Client: How does an antibody grip a surface that mixes exposed hydrophobic side chains with both acidic and basic ones? That is the problem at this site on an anti-sigma factor antagonist from Pseudomonadota.

The target: MAFSTIVEMNGREAWITLDGELDAGVAGEFRQAIEQVAQHKPEKLVLFASKLQFMASAGLRVLVFAKQHMGREVSIHVVGASGPVLNTLLMSGFDQSVYLQESYP

The starting Fv: VH: EVQLQQSGPELVKPGASVKISCKASGYTFGDYVINWVKQSPEKSLEWIGEMLVGYDFATYNQNFKAKATLTVDQSSSTAYMQLKSLTSEDSAVYYCARSDFPKGFSDTTGMDVWGTGTTVTVSS VL: DIQMTQSPASLSASVGATVTITCRTSENVKNELAWYQQRQGKSPQLLVYAASNLADGVPSRFSGSGSGTQYSLKINSLQSEDVARYYCQHLLSIPYTFGGGTQLEIK

Predicted starting complex, target first:
């Protein structure tokens, strides 16, 4: 399954659009996107997940990395997560570390 | 040289709690995950949960969320699992086991080092 | 939860034989599958990870294969020290479930 990220800086916000299936084979790609946007020291990280079909534990672990790497001052928003991806965030308890929302802003 | 040393056997009464320790040595503790696994007397294995040590973040098998609590003390390189409200169904051997994170995003290595095991016996 | 069906539950073979243990998964686990060996009275030990990668120190007579929902552990030139219980486990998403195990004996 193809996986892609689109990285955009929008003012003081970092935007990453996630598309496809986020498994162990592509988790490094997502981590690289996080590291790229973190260099700009944004106030906010926004992850657009409406086209994200699946997220393996490897993907969740990149989210855990992102939270620590970017620091407590940077809020993380996960937008449009549904189905198995939303369930993964809820079952793991990681939903308590990010702002889950259906749309942005 | 990489080792996970677990605390000794526990003989306890129903309703009690136990806390099992898993002391790591020979590697950078915070760079790895510590998993916990139950092995029944019938030899079945059940994954209980994982502690992402460097992040102090635990995830659980839903079947064990009410039974187990995972914690970590990074200064002593020790992971802990507390089991509460024990019944005879909890009598088992419990293992801690290390797996790779976060530099292993390209491949999942499985549980490459296992602890020595801790036998918990809940008396009837 | 992803169900892991391991077969056979037990098997017996002569020294020198080739044996195959299979693990069928209820969903595609994308090769995030490990095999473990547990000798009597010992902790499990990793044999294979990511379906086909041999863990460090494991003899080359062991090999893993498969994809999708079907995976296999093969032991060539079976030796007496291979008497053990073998488990598969997926690592795709929580919970990381195990197969029921296969007891291998020498006949």
């Amino acid at each position: 399954m193809a996986f892609s990220t689109i990285v955009e800086m929008n003012g003081r916000e970092a935007w990453i659009t996630l598309d496809g299936e986020l498994d162990a084979g592509v988790a490094g790609e997502f981590r690289q996107a996080i590291e790229q946007v973190a260099q700009h020291k944004p106030e906010k990280l926004v992850l657009f997940a409406s086209k994200l079909q699946f997220m393996a534990s490897a993907g969740l672990r990149v989210l855990v990395f992102a939270k620590q790497h970017m620091g407590r001052e940077v809020s993380i928003h996960v937008v449009g997560a549904s189905g198995p991806v939303l369930n993964t965030l809820l079952m793991s308890g990681f939903d308590q570390s990010v702002y889950l929302q259906e749309s942005y802003p | 040289e990489v080792q996970l040393q677990q605390s000794g056997p526990e003989l306890v009464k129903p309703g009690a709690s136990v806390k099992i320790s898993c002391k790591a040595s020979g590697y950078t503790f915070g760079d790895y995950v510590i998993n916990w696994v139950k092995q029944s007397p019938e030899k079945s294995l059940e994954w209980i949960g994982e502690m992402l040590v460097g992040y102090d973040f635990a995830t659980y098998n839903q079947n064990f969320k009410a039974k187990a609590t995972l914690t970590v003390d990074q200064s002593s390189s020790t992971a802990y699992m507390q089991l509460k409200s024990l019944t005879s169904e909890d009598s088992a051997v419990y293992y801690c086991a290390r797996s790779d994170f976060p530099k292993g995003f390209s491949d999942t290595t499985g549980m490459d080092v296992w602890g020595t095991g801790t036998t918990v016996t809940v008396s009837s | 939860d992803i169900q892991m069906t391991q077969s056979p539950a037990s098997l017996s073979a002569s020294v020198g034989a080739t044996v195959t243990i299979t693990c069928r998964t209820s969903e595609n686990v994308k090769n995030e599958l490990a095999w473990y060996q547990q000798r009597q009275g010992k902790s499990p030990q990793l044999l294979v990870y990511a379906a086909s990668n041999l863990a460090d120190g494991v003899p080359s007579r062991f090999s893993g294969s498969g994809s999708g929902t079907q995976y296999s552990l093969k032991i060539n030139s079976l030796q007496s020290e291979d008497v053990a219980r073998y488990y598969c486990q997926h690592l795709l998403s929580i919970p990381y479930t195990f197969g029921g195990g296969t007891q291998l004996e020498i006949k």

Consultant: It has to cover the nonpolar patches without leaving buried charges unpaired. I call the antibody's heavy and light chains HC and LC, each numbered sequentially, and the best design so far the reference. All structures and binding effects here come from computation, not measurement.

Client: Is the HC tyrosine 55 to leucine variant going to bind the target worse?

Consultant: Yes, it is predicted to be worse. The tyrosine lies against target Val64, Phe65 and Gln68, whereas leucine misses Phe65. A shorter, branched side chain probably covers this helix less well, so tyrosine stays.

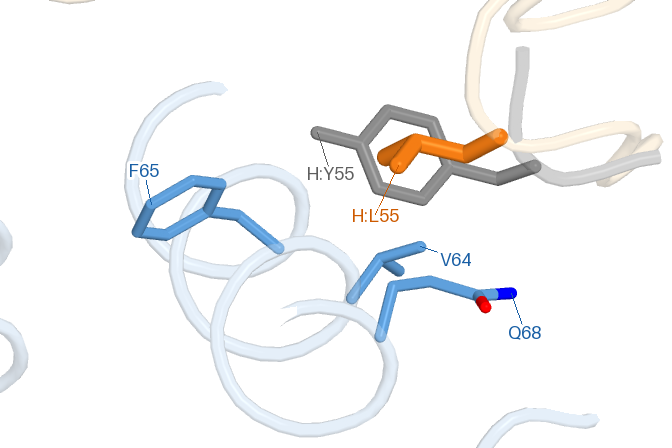
HC tyrosine 55 (old, gray) to leucine (new, orange), with target Val64, Phe65 and Gln68 (blue). In every panel, a dashed line is a polar contact in that particular model; some don't hold up in repeat predictions, and the text doesn't count them.

Client: After HC phenylalanine 105 to proline and LC lysine 30 to arginine, how well does the antibody bind?

Consultant: Better than before, by prediction, so this becomes the reference. Proline gives up phenylalanine's contacts with target Ala27, Arg31, Arg61 and Val62, and only grazes Gly28. Arginine keeps lysine's salt bridge to target Glu21 and adds Asp23. Its broad guanidinium group may suit the paired acids, but neither substitution can be credited alone.

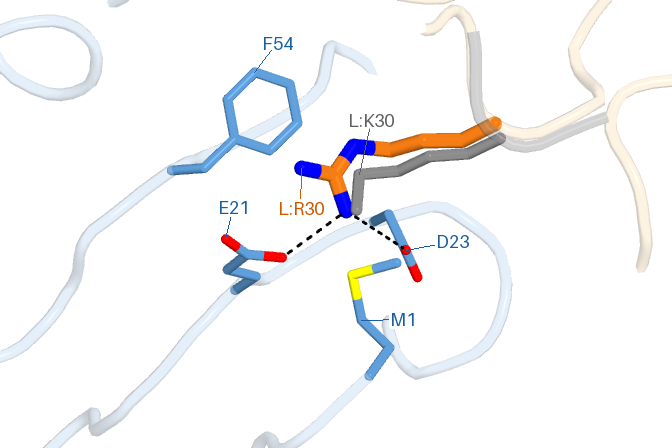
LC lysine 30 to arginine, with target Glu21, Asp23 and Phe54.

Client: Rate LC glutamate 32 to isoleucine plus LC leucine 92 to phenylalanine as positive, negative or null for affinity.

Consultant: Strongly negative in the predictions, and both are dropped. In the reference, the glutamate touches target Ala24, while the leucine rests on Phe54 and Ala56 and shares a backbone hydrogen bond with Ser57. The variant cannot be placed reliably, so there are no new contacts to interpret.

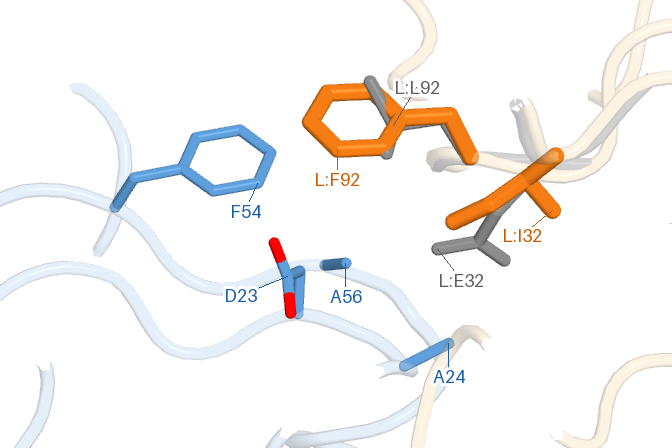
LC glutamate 32 to isoleucine and leucine 92 to phenylalanine, overlaid on the reference pose, with target Ala24, Phe54 and Ala56.

Client: Does HC phenylalanine 57 to glutamine disrupt association with the target?

Consultant: Yes, modelled association suffers badly, so phenylalanine stays. Its ring covers target Val64 and Phe94, and glutamine trades that for a hydrogen bond to Ser97. The polar contact apparently cannot repay the lost hydrophobic burial.

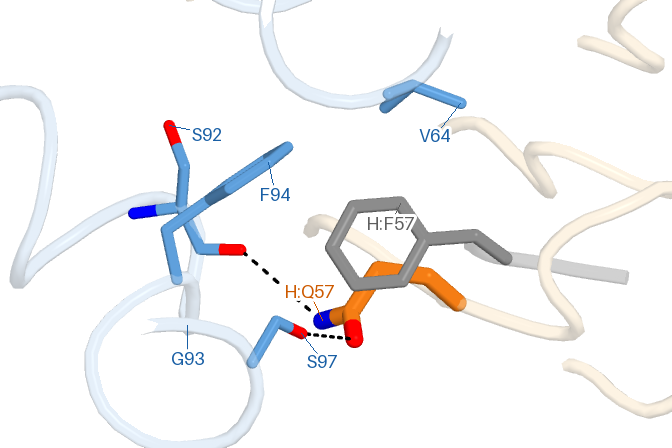
HC phenylalanine 57 to glutamine, with target Val64, Phe94 and Ser97.

Client: Would HC tyrosine 55 to methionine be preferred over the reference?

Consultant: No, they are expected to bind about equally, and the reference stands. Here tyrosine touches target Val64 and Gln68; methionine reaches both, plus Phe65. A flexible nonpolar chain seems able to stand in for the ring.

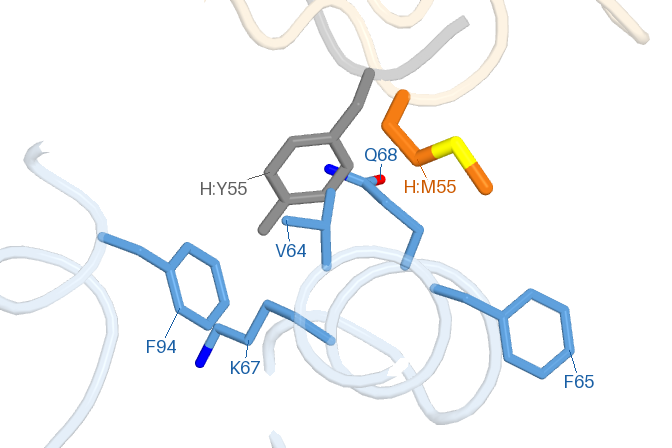
HC tyrosine 55 to methionine, with target Val64, Phe65 and Gln68.

Client: Does the LC glutamate 32 to valine variant bind more tightly than the reference?

Consultant: No, less tightly by prediction, so glutamate remains. Valine hardly reaches target Ala24, which glutamate lies against, and LC Arg30 loses its packing against target Asp23. Lost length or lost charge could be responsible.

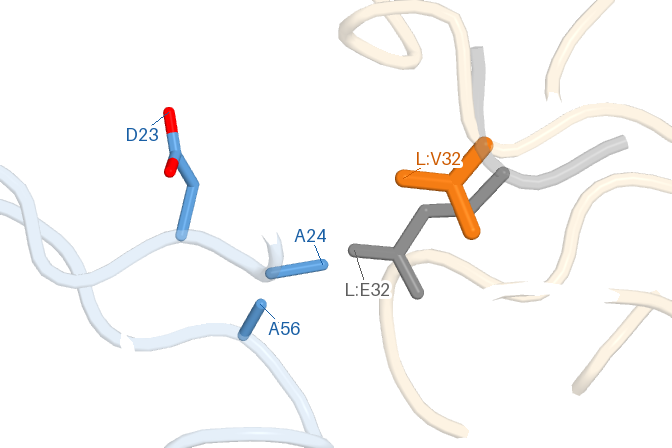
LC glutamate 32 to valine, with target Asp23 and Ala24.

Client: Is LC leucine 92 to glutamate going to make binding worse?

Consultant: Yes, computed binding is worse, and leucine is kept. Glutamate retains target Phe54 and the backbone bond to Ser57 but loses Ala56, while LC Arg30 loses its salt bridge to target Asp23. A carboxylate probably fits poorly on a nonpolar patch near acids.

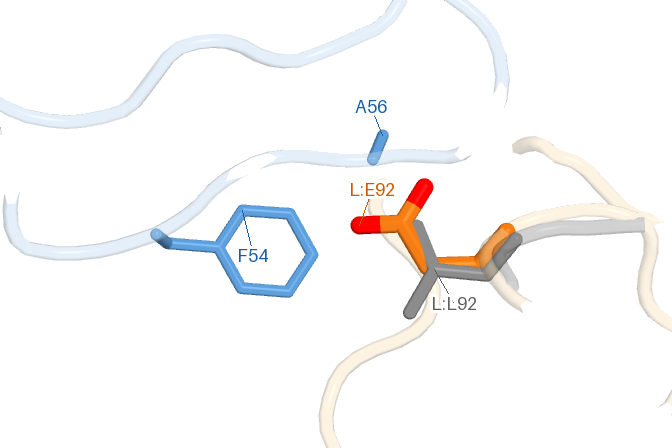
LC leucine 92 to glutamate, with target Phe54 and Ala56.

Client: After LC serine 93 to isoleucine, how well does it bind?

Consultant: Better than before, the predictions say, making this the reference. Serine only brushes target Ser57, whereas isoleucine settles against Phe54 and Ala56. Covering more of that hydrophobic loop plausibly explains the gain.

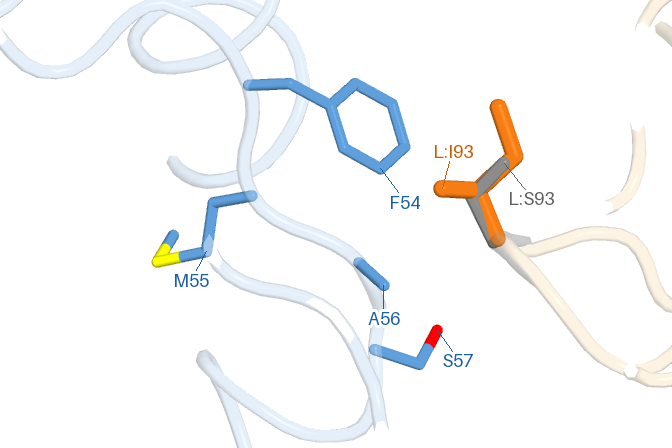
LC serine 93 to isoleucine, with target Phe54, Ala56 and Ser57.

Client: Is HC glycine 104 to asparagine positive, negative or null for affinity?

Consultant: Most likely null, as modelled, so glycine stays. It merely skims target Gly28 and Arg31, and asparagine finds no lasting partner, so little changes at the interface.

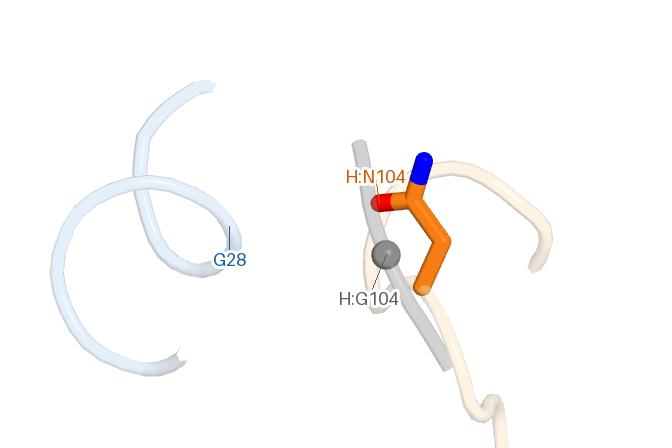
HC glycine 104 to asparagine, with target Gly28.

Client: Do HC valine 33 to leucine and LC tyrosine 96 to arginine together disrupt association?

Consultant: Yes, severe disruption is predicted, and neither is kept. Either residue at HC 33 scarcely meets target Arg61. LC Arg96 keeps tyrosine's hydrogen bond to target Ser57, but loses the packing there and brings positive charge close to Arg61. Repulsion is a plausible cause, though the substitutions are not separated.

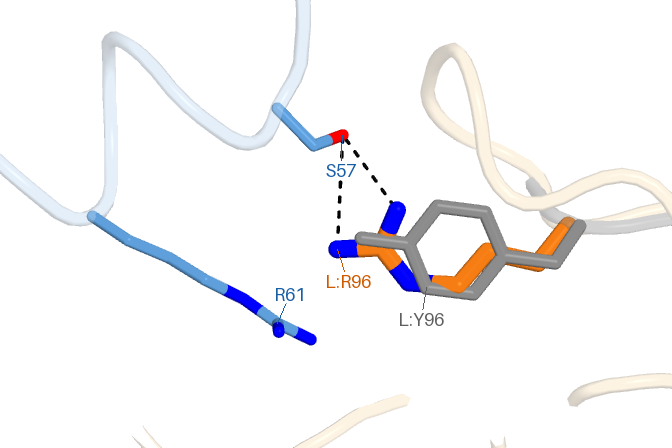
LC tyrosine 96 to arginine, with target Ser57 and Arg61.

Client: Would HC tyrosine 55 to arginine be preferred for engaging the target?

Consultant: No, the reference is expected to bind far better and is retained. Arginine still touches target Val64 and Gln68 but exchanges Phe65 for Lys67. Since methionine is tolerated, the trouble may be a positive charge beside a lysine and a hydrophobic surface.

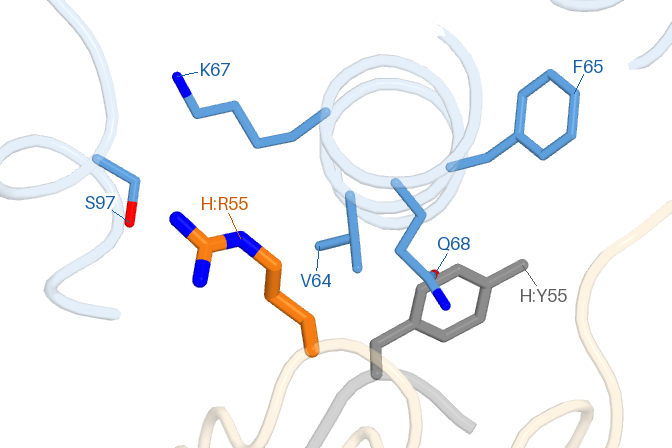
HC tyrosine 55 to arginine, with target Val64, Phe65, Lys67 and Gln68.

Client: Does the HC leucine 52 to phenylalanine variant bind more tightly than the reference?

Consultant: Yes, more tightly by prediction, and it takes over as the reference. Leucine touches only target Val64; the ring also lies against Arg61, and aromatic faces often suit arginine. Other contacts shift too. The HC Gly30 backbone bonds to target Gln68, HC Tyr55 swaps target Phe65 for Lys67 and Phe94, and LC Ile93 leaves target Phe54 and Ala56.

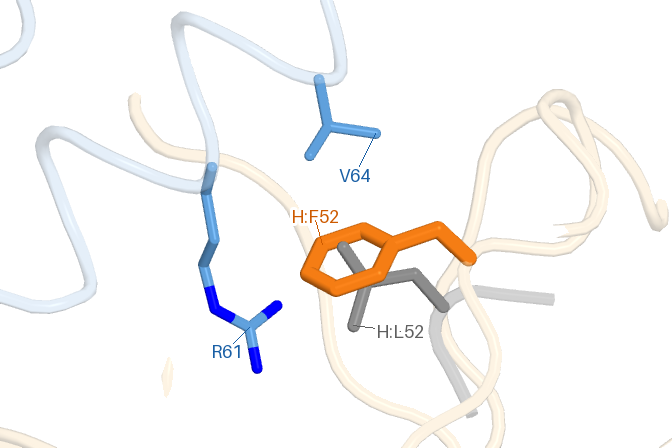
HC leucine 52 to phenylalanine, with target Arg61 and Val64.

Client: Is the LC glutamate 32 to leucine variant going to bind worse?

Consultant: Yes, far worse as computed, so it is set aside. Both side chains touch target Ala24, so the local contact doesn't explain it. HC Gly30 and Tyr55 lose their newly gained contacts, which may reflect a shift of the whole antibody.

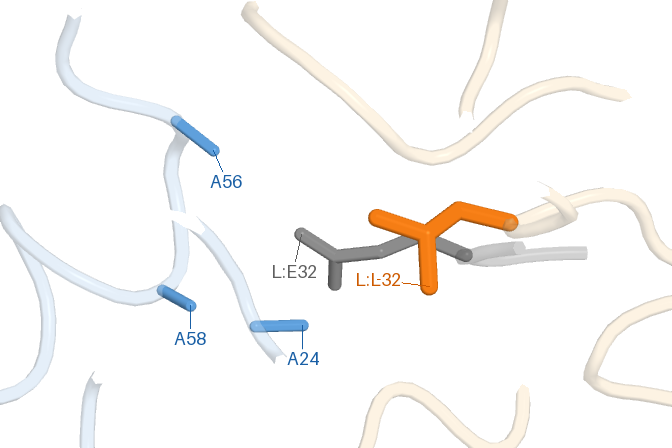
LC glutamate 32 to leucine, with target Ala24, Ala56 and Ala58.

Client: How well does it bind after LC arginine 30 to tyrosine?

Consultant: Less well than before, by prediction, so arginine stays. Tyrosine hydrogen bonds to target Glu21 and still touches Asp23, but forfeits the salt bridges and its contact with Phe54. A neutral hydroxyl seems a poorer partner for these acids.

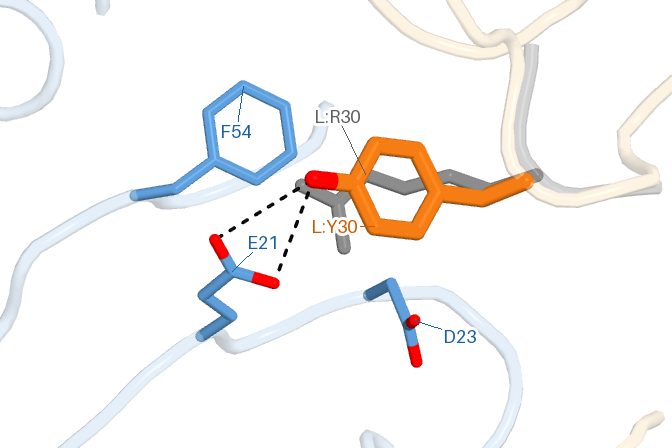
LC arginine 30 to tyrosine, with target Glu21, Asp23 and Phe54.

Client: How do you rate HC phenylalanine 52 to leucine plus LC glutamate 32 to lysine for affinity?

Consultant: Strongly negative, as modelled, and neither carries forward. No trustworthy pose shows what becomes of the ring's contacts with target Arg61 and Val64, or glutamate's with Ala24. The variant undoes a favorable substitution and reverses a charge, but each one's share is unknown.

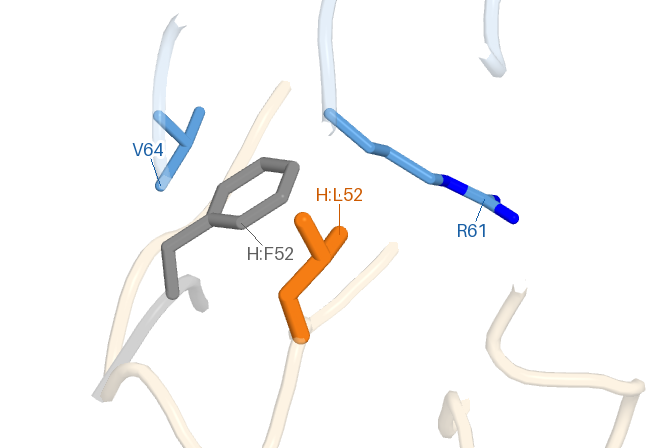
HC phenylalanine 52 to leucine, with target Arg61 and Val64.

Client: Does HC threonine 59 to valine disrupt association?

Consultant: No, predicted association is essentially unaffected, and threonine remains. These similarly shaped residues both sit against target Ser92, suggesting the hydroxyl matters little. HC Phe57 loses touch with target Val64 at no evident cost.

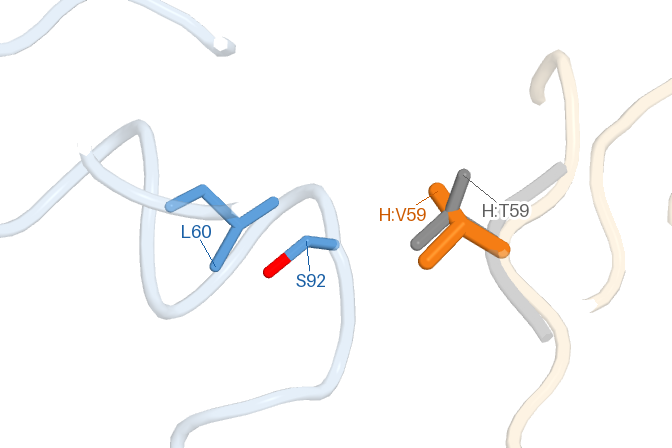
HC threonine 59 to valine, with target Leu60 and Ser92.

Client: Would HC aspartate 56 to serine be preferred over the reference?

Consultant: No, neither is expected to bind noticeably better, so aspartate stays. It is only just within reach of target Arg72, and serine makes no consistent contact, so the position looks peripheral.

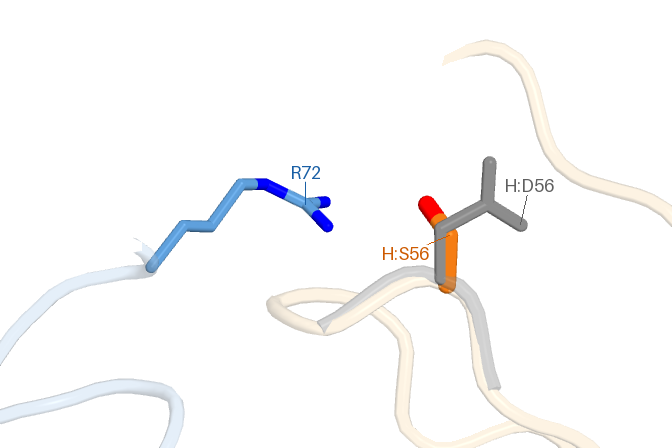
HC aspartate 56 to serine, with target Arg72.

Client: Which design comes out best overall?

Consultant: The one carrying HC Phe52 and Pro105 with LC Arg30 and Ile93. It is predicted to bind far better than the start, with a confidently modelled interface.

Its sequence: VH: EVQLQQSGPELVKPGASVKISCKASGYTFGDYVINWVKQSPEKSLEWIGEMFVGYDFATYNQNFKAKATLTVDQSSSTAYMQLKSLTSEDSAVYYCARSDFPKGPSDTTGMDVWGTGTTVTVSS VL: DIQMTQSPASLSASVGATVTITCRTSENVRNELAWYQQRQGKSPQLLVYAASNLADGVPSRFSGSGSGTQYSLKINSLQSEDVARYYCQHLLIIPYTFGGGTQLEIK

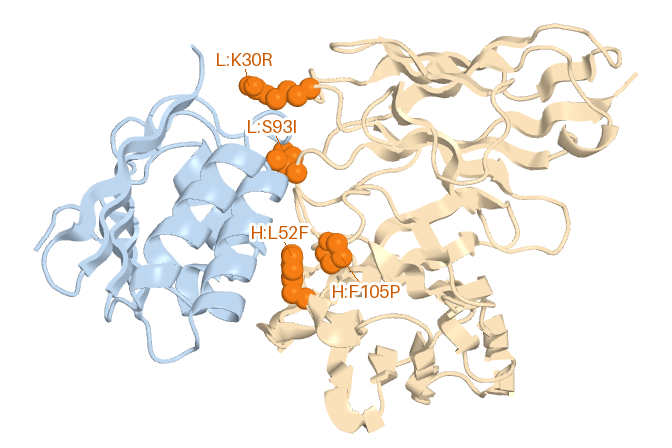
The final complex, with the target pale blue, the antibody pale orange and side chains that differ from the start as orange spheres.

Client: So what does this target want from a binder?

Consultant: The predictions favor aromatic cover over target Arg61, Val64 and Phe94, supplied by phenylalanines at HC 52 and 57 and tyrosine at HC 55, where methionine also serves. Target Arg61 gets polar partners as well: a salt bridge from HC Glu50 and hydrogen bonds from HC Ser99 and the Asp100 backbone, with HC Phe101 and Pro102 packed alongside.

On LC, they favor arginine at 30 for target Glu21 and Asp23, leucine at 92 for Phe54 and Ala56, and keeping tyrosine at 96 against Ser57. Isoleucine at LC 93 helps when introduced, although its contacts do not persist. LC Glu32 is best kept, since every variant replacing it fares worse despite its modest contact.

They disfavor leucine or arginine at HC 55, glutamine at HC 57, an acid at LC 92 and, less certainly, positive charge near target Arg61. The substitutions at HC 56, 59 and 104 make little predicted difference.